User: The surface this binder covers is a mostly helical patch, where nonpolar side chains lie among charged ones, on the chondramide synthase cmdD from Syntrophorhabdus. The binder is a 79-residue minibinder.

Target, possibly a single domain of the protein: MSSNLSLSYTPTEEAPEEGARKTQIHILPRRLKGLAASSGAIEGPCTILTGLENLHKIEDGAILVCQAASPKLAVVMHKLKALVTERGGPLAIASRYAREYEIPAVVGVNRIMQTVRDGDFIRVDGSNGTVEVMG

Starting binder: SEEEEELSEEERRLFFRLVNEIIDALERGEADEESMMKLLKRYIKSRFYQRLFRKALRAFRDKKEEEEEEERRRRRGGG

Folding the sequences together gives this model.
Amino acid sequence: MSSNLSLSYTPTEEAPEEGARKTQIHILPRRLKGLAASSGAIEGPCTILTGLENLHKIEDGAILVCQAASPKLAVVMHKLKALVTERGGPLAIASRYAREYEIPAVVGVNRIMQTVRDGDFIRVDGSNGTVEVMG
Amino acid sequence: SEEEEELSEEERRLFFRLVNEIIDALERGEADEESMMKLLKRYIKSRFYQRLFRKALRAFRDKKEEEEEEERRRRRGGG
């Protein structure tokens, strides 16, 4: 006697539920691993830099999250209290300058730009190379 | 350290616009650093902001040197 396999629902209509997958990603706290670029740890709301034309919007004390370092970032480094990049290694210019400014930094954090949103509360651990997203 | 000087809103917006456009032009090879520093000084009189821009120029040079060194290593390592 076969048990009831609650396969719930197998719609034949179409594509996977992309919206549901994105929702599931945001339900749980996420810890992401990168490369420890500058020691220290700090937490707070993050600022997502989606385009370098928006550098002027970065406020004092920002925890900045961006895809990759640019020489343009040098003009706002003094405002940052932490830096997270999706690309780059510990010898890249972002890592070097984070150490010069003595702020925590984690670089090479795969998928960070699609994992966090502007204003999300994150913990940047530049000593261990981790970023924890708490929402 | 030196305190950040206040710029008027218009000067601040101009500074960030100049930084963005100048670094882009340098990366495309369409400008030289000396001319761009002179251009910035024409519009931005704050020495604090001029120093910030010099840091961006240093970062640009550092990035170019890294790319050139990697290119030379690849050619020698590949031979």
């Amino acid at each position: 006697m076969s048990s009831n396999l609650s396969l719930s629902y197998t719609p034949t209509e179409e594509a996977p539920e992309e919206g549901a997958r994105k929702t599931q990603i945001h339900i749980l706290p996420r810890r992401l691993k990168g490369l420890a670029a500058s020691s220290g740890a700090i937490e707070g709301p993050c600022t997502i830099l989606t385009g370098l034309e928006n550098l002027h919007k970065i406020e004092d004390g920002a925890i900045l999250v961006c895809q990759a370092a640019s020489p343009k970032l040098a003009v706002v480094m003094h405002k940052l209290k932490a830096l997270v990049t999706e690309r780059g290694g510990p010898l890249a210019i972002a890592s070097r300058y984070a150490r010069e400014y003595e702020i925590p930094a984690v670089v090479g954090v795969n998928r960070i730009m699609q994992t966090v949103r502007d204003g999300d509360f994150i913990r940047v651990d530049g000593s261990n190379g981790t970023v924890e997203v708490m929402g | 350290s030196e305190e950040e000087e206040e710029l008027s809103e218009e000067e601040r917006r101009l500074f960030f616009r100049l930084v963005n456009e100048i670094i882009d032009a340098l990366e495309r090879g369409e400008a030289d650093e000396e001319s761009m520093m002179k251009l910035l000084k024409r519009y931005i009189k704050s020495r604090f902001y001029q120093r910030l821009f010099r840091k961006a120029l240093r970062a640009f040079r550092d990035k170019k040197e890294e790319e050139e060194e990697e290119e030379r290593r690849r050619r020698r390592g590949g031979g």

How should I read the comparisons?

Advisor: All structures and outcomes are computed, not measured, with each mutation's effect inferred from how a structure prediction model rates the interface. Each mutant is built on the running best and compared with it. Mutations are always in the binder, which meets the target mainly through its helices 2 and 4.

User: What does R13L do?

Advisor: R13, in helix 2, has no steady contact with the target. The mutation is predicted to be beneficial and is carried forward. L13 rests against target H56, and elsewhere binder N20, D62 and K63 gain packing against target K72, R96 and I93, respectively. Leucine probably offers the histidine ring a better nonpolar surface than a flexible, charged arginine does.

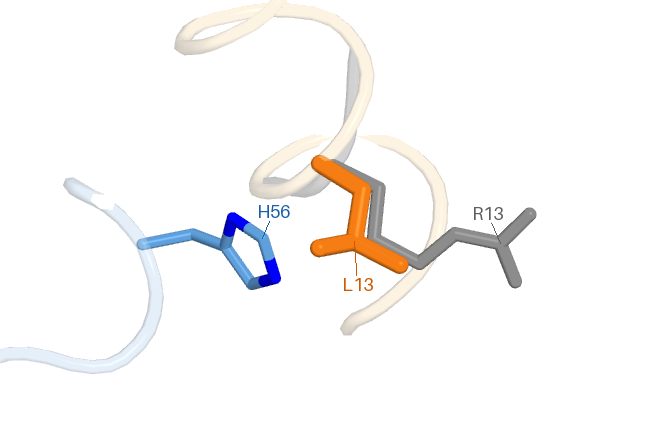
R13L beside target H56, with the old side chain in gray, the new one in orange and the target in blue. Throughout, dashed lines are the polar contacts of just the one model drawn; the discussion ignores those that don't recur across predictions.

User: What about L13Q/R58V?

Advisor: L13 lies against target H56, while R58, in helix 4, leans on target Y97 and forms a salt bridge with target E100. Predicted affinity falls. Q13 makes no lasting contact, and V58 only grazes Y97, with no charge to offer E100. Either loss could be responsible.

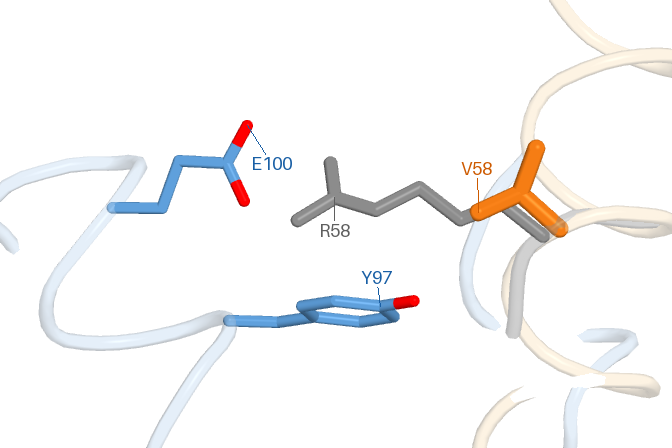
R58V with target Y97 and E100.

User: And A56R?

Advisor: A56, in helix 4, lightly touches target P71, A74 and V75. The predicted loss is large, and the binder can no longer be placed with confidence. There is probably too little room for a long, charged side chain against this nonpolar patch.

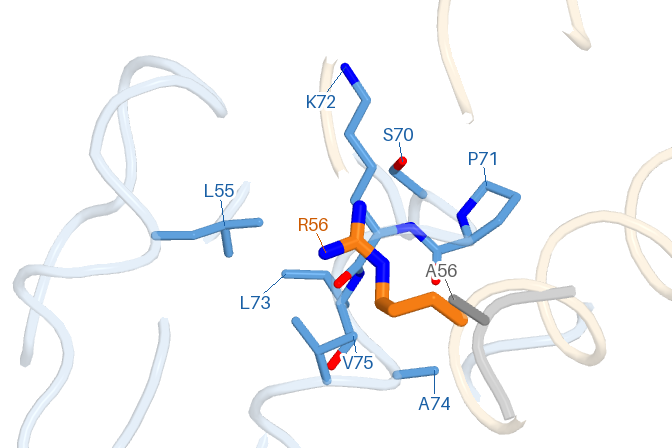
A56R laid onto the earlier pose, near target P71, A74 and V75.

User: How does F16L/E66S fare?

Advisor: F16, in helix 2, nestles among target L55, H56, V75 and V76, and E66, in helix 4, brushes target L91, A92 and I93. Predicted binding is much weaker. No reliable pose emerges. Leucine may fill the space around the phenyl ring's site poorly, though its effect cannot be separated from that of E66S.

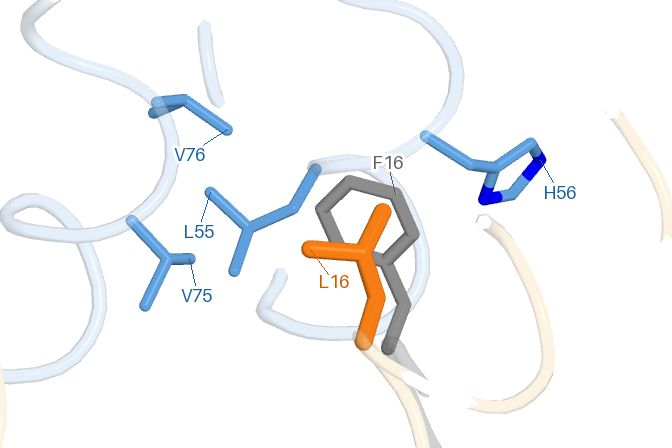
F16L among target L55, H56, V75 and V76.

User: What happens with E11K/K55A?

Advisor: E11, in helix 2, has no regular partner on the target, while K55, in helix 4, hydrogen-bonds to target Y101. The pair brings a predicted gain and joins the running best. K11 also makes no steady contact, and A55 just reaches target A74 and Y101. The hydrogen bond appears dispensable, but the contacts do not explain the improvement.

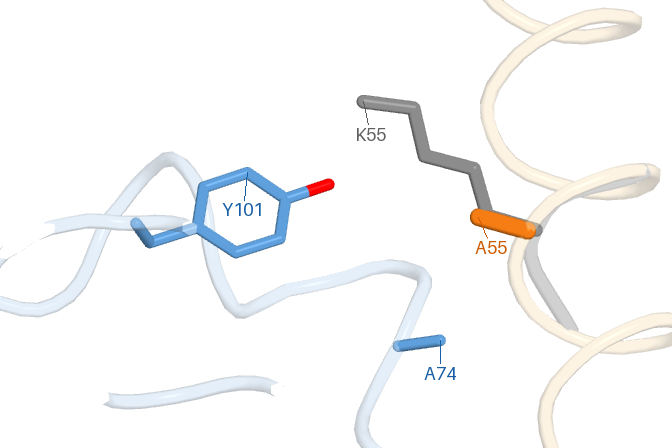
K55A with target A74 and Y101.

User: What does R51H/D62E do?

Advisor: Both sit in helix 4. R51 has no steady target contact, whereas D62 forms a salt bridge with target R96 and a hydrogen bond with target Y97. This mutant is predicted to be deleterious. H51 gains no contact, and E62 keeps the salt bridge but loses the hydrogen bond, although the backbone of binder A55 picks one up with Y97. Glutamate may be too long to serve both partners.

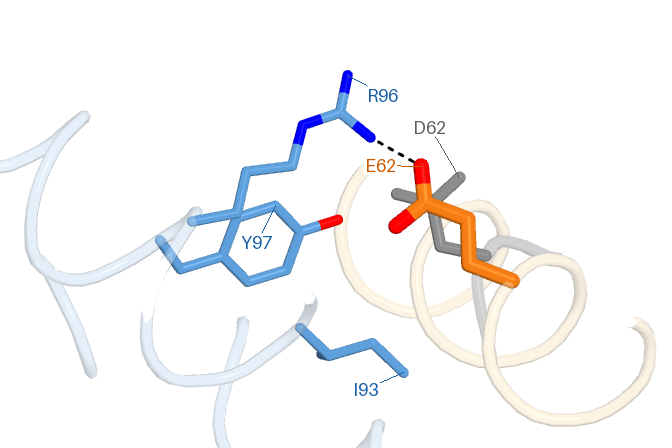
D62E near target I93, R96 and Y97.

User: And R58F/D62M?

Advisor: In the current model R58 only skims target Y97, while D62 links target R96 and Y97. The mutations are predicted to destabilize the complex. F58 finds no steady partner and M62 hardly reaches R96, though binder A59 gains packing against target I93. The lost polar bonds are a plausible cause, but R58F may contribute.

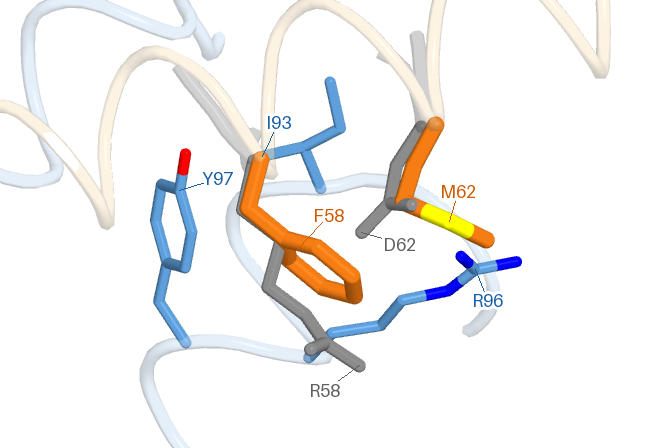
R58F and D62M with target I93, R96 and Y97.

User: What about N20Q/D24S?

Advisor: These helix 2 residues both engage target K72, N20 by packing and a hydrogen bond, D24 by a salt bridge. Predicted affinity falls sharply, leaving no trustworthy pose. Serine removes the negative charge and glutamine moves the amide outward, so together they probably dismantle the site that holds the lysine.

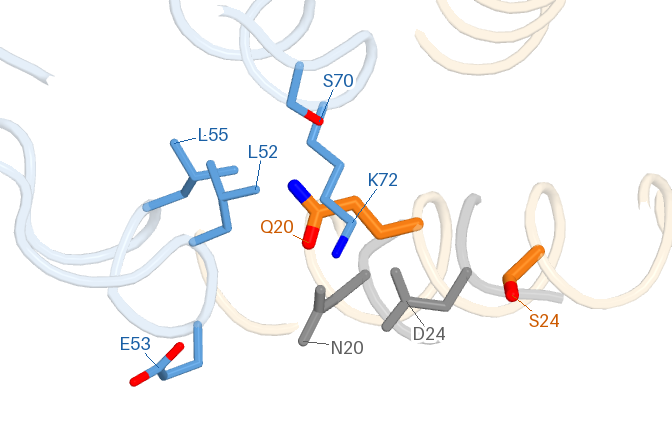
N20Q/D24S laid onto the earlier pose, near target L55, S70 and K72.

User: How does R12K/D62E compare?

Advisor: R12, in helix 2, hydrogen-bonds to the backbone of target H56 and sits near the like charge of target K79. D62 holds target R96 and Y97. Predicted binding is weaker. K12 has no lasting contact, and E62 again retains only the salt bridge. Both swaps preserve charge yet lose a hydrogen bond, which suggests that side-chain geometry matters too.

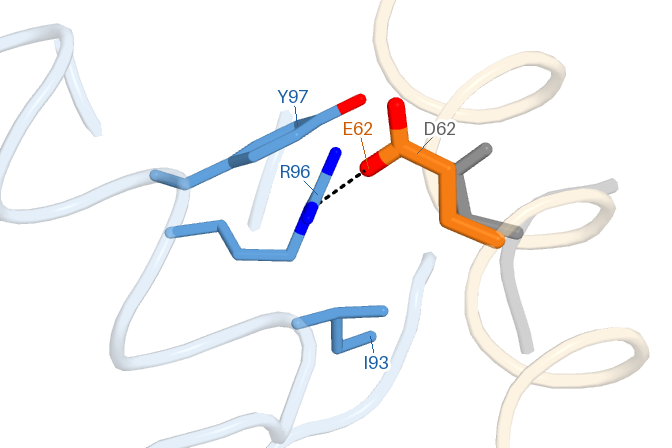
D62E beside target I93, R96 and Y97.

User: What of F16Y/D62E?

Advisor: F16 contacts target L55, H56, V75 and V76, and D62 pairs with target R96 and Y97. The result is a predicted loss. Y16 keeps L55, H56 and V75 but not V76, E62 keeps only R96, and binder R12 is no longer close to target K79. Every mutant containing D62E has lost ground, which casts suspicion on it, although it has not appeared alone.

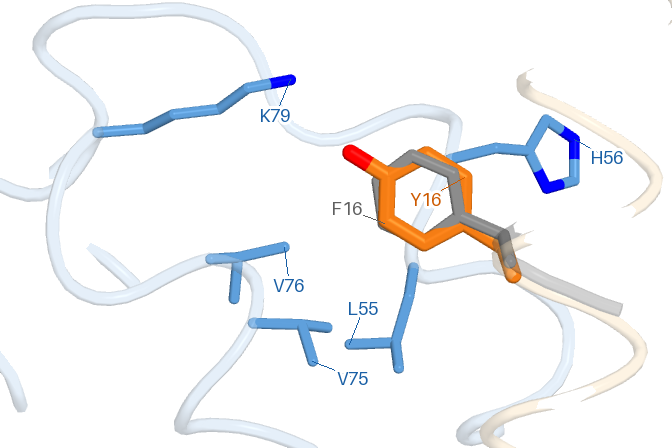
F16Y with target L55, H56, V75, V76 and K79.

User: And D62N alone?

Advisor: D62 has its salt bridge to target R96 and its hydrogen bond to target Y97. The mutation is predicted to be strongly deleterious. N62 makes neither bond and merely brushes R96. Asparagine is about the size of aspartate but uncharged, so this single change points to the carboxylate as the important feature.

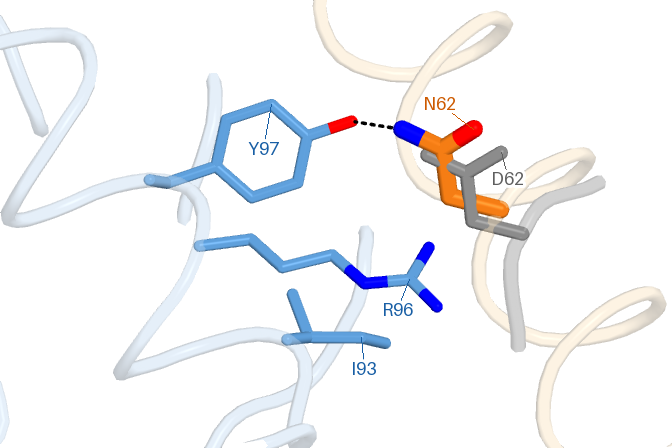
D62N near target I93, R96 and Y97.

User: What does V19Y/F48I do?

Advisor: V19, in helix 2, presses against target K72 and V75, and F48, in helix 4, against target H78. A large predicted loss follows, with the binder's placement uncertain. Tyrosine may be too bulky for the valine's space, isoleucine may lose the ring's contact with H78, or both.

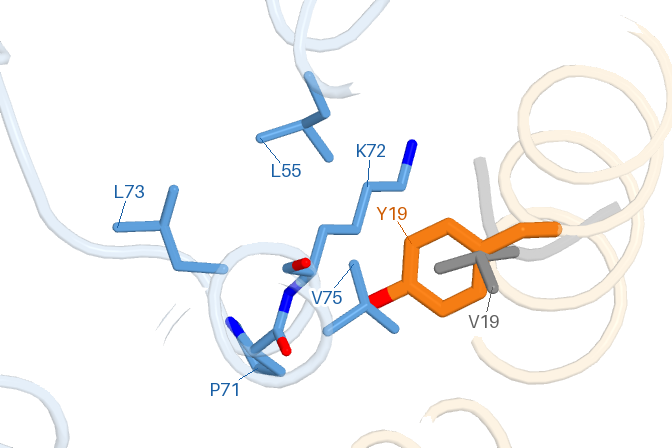
V19Y near target P71, K72 and V75.

User: How about F16Y/A25K?

Advisor: F16 sits against target L55, H56, V75 and V76, while A25, also in helix 2, has no steady target contact. Predicted affinity rises, and this becomes the running best. Y16 contacts L55, H56 and V75, K25 has no partner, and binder I23 gains packing against target P71. Since F16Y loses with D62E and gains with A25K, tyrosine seems to be tolerated, but neither mutation can be credited alone.

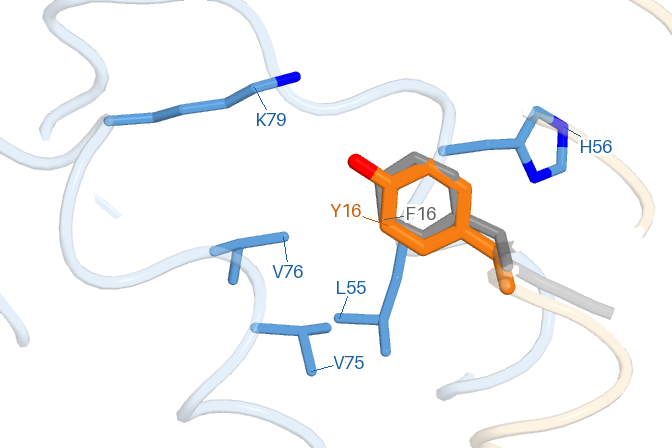
F16Y among target L55, H56, V75, V76 and K79.

User: What happens with F15H/L52A?

Advisor: F15, from helix 2, and L52, from helix 4, both cover target V75, and L52 also meets target H78. The pair is predicted to destabilize the complex severely. No dependable pose remains. A more polar ring and a shortened side chain probably strip away nonpolar cover around V75, though their separate shares are unknown.

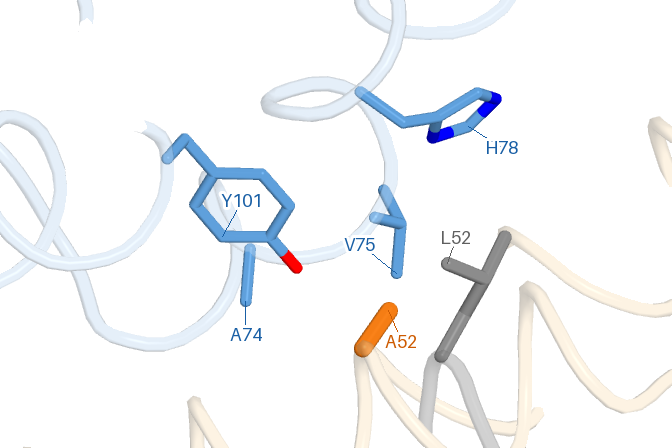
L52A with target A74, V75, H78 and Y101.

User: And K63I/E66Y?

Advisor: In helix 4, K63 lies along target P71 and I93, and E66 now rests on target P90. The mutant is predicted to be neutral and is not kept. I63 retains P71 but not I93, and Y66 still meets P90. These contacts seem to need side-chain surface more than a particular charge.

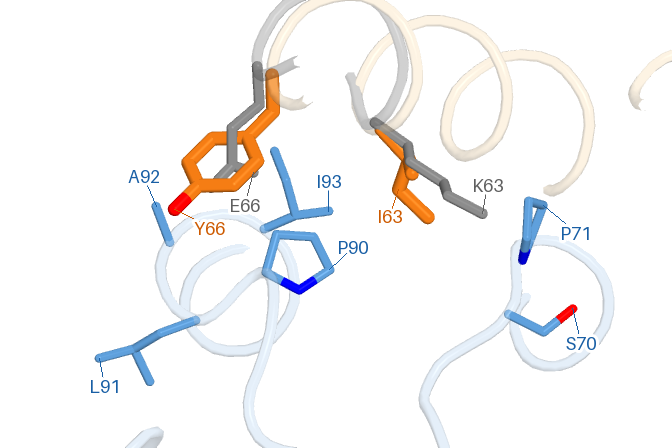
K63I/E66Y near target P71, P90 and I93.

User: What about R12I/F15L?

Advisor: In the running best, R12 only grazes target H56, and F15 lies against target V75. Predicted binding is far weaker, and the model cannot settle on a pose. Both mutants that replace F15 fare badly, hinting that its phenyl ring matters, but each carries another mutation.

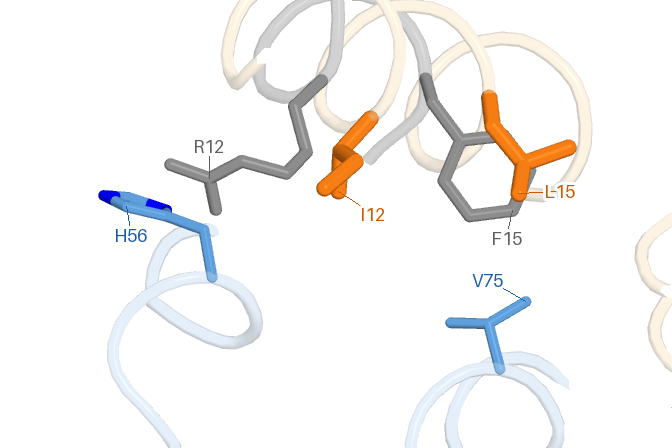
R12I/F15L with target H56 and V75.

User: What does E2L do?

Advisor: E2, in helix 1, makes no steady contact with the target. Predicted affinity is essentially unchanged, so the running best stands. L2 makes none either, and the position is probably too far from the interface to matter.

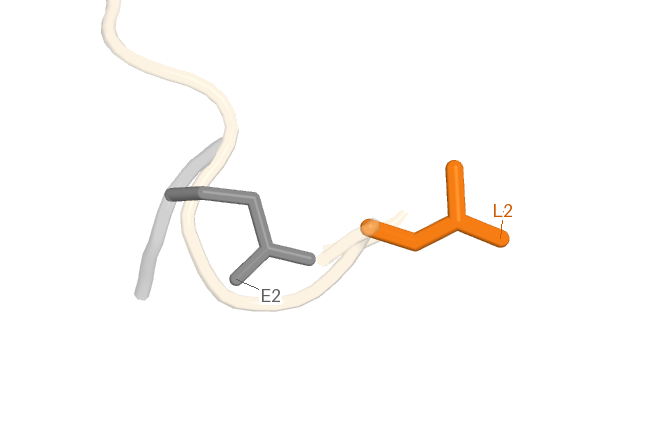
E2L with the old binder laid onto the new pose, and no target residue near enough to draw.

User: How does E27R/A55D fare?

Advisor: E27, in helix 2, lightly touches target P71, and A55 does the same with target A74 and Y97. The predicted loss is large, with no confident placement. Aspartate may push a charge against a largely nonpolar surface, while arginine may crowd P71 or repel nearby target K72.

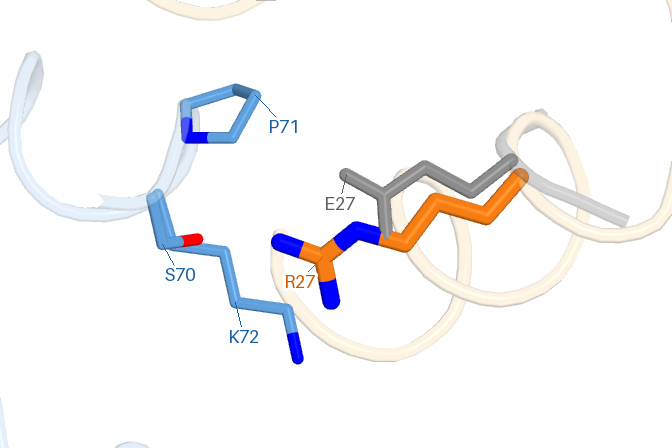
E27R laid onto the earlier pose, beside target S70, P71 and K72.

User: And K63H?

Advisor: K63 contacts target P71 and I93. Predicted binding is about the same, and the mutation is not carried forward. H63 keeps both contacts and adds target P90, while binder I23 loses its packing against P71. These changes may offset each other.

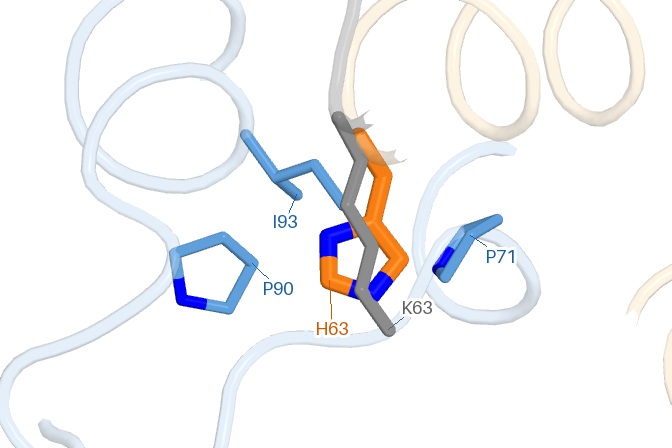
K63H with target P71, P90 and I93.

User: Which design is best overall?

Advisor: It is the one carrying E11K/R13L/F16Y/A25K/K55A. Its predicted binding is much stronger than the starting binder's, and its interface is modelled with confidence.

Final binder: SEEEEELSEEKRLLFYRLVNEIIDKLERGEADEESMMKLLKRYIKSRFYQRLFRAALRAFRDKKEEEEEEERRRRRGGG

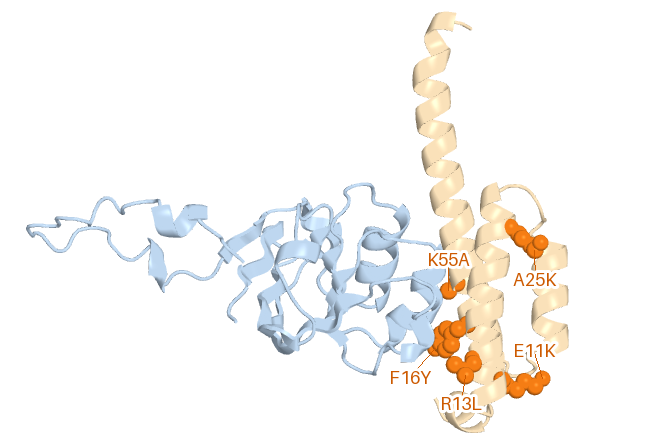
The whole final complex, with the target in pale blue, the binder in pale orange and side chains that differ from the start as orange spheres.

User: What does this target want from a binder?

Advisor: The predictions favor a nonpolar core flanked by well-fitted polar contacts. In helix 2, that means leucine at 13 against target H56, with phenylalanine at 15, an aromatic ring at 16 and a compact valine at 19 around target V75. In helix 4, binder F48 and L52 cover target H78, while A59 and F60 join I23 around target P71. Small side chains are favored at 56 and probably at 55.

Among the polar contacts, the clearest preference is for aspartate at 62, which reaches both target R96 and Y97. The predictions also favor keeping binder N20 and D24 around target K72, and possibly R58 opposite target E100. Binder positions 2, 63 and 66 appear more tolerant.

They disfavor bulk or charge at 56 and removing the charge at 62. On the less certain evidence of paired mutations, they also argue against lengthening 62, enlarging 19, placing an acid at 55, and trimming the nonpolar side chains at 15, 16, 48 and 52.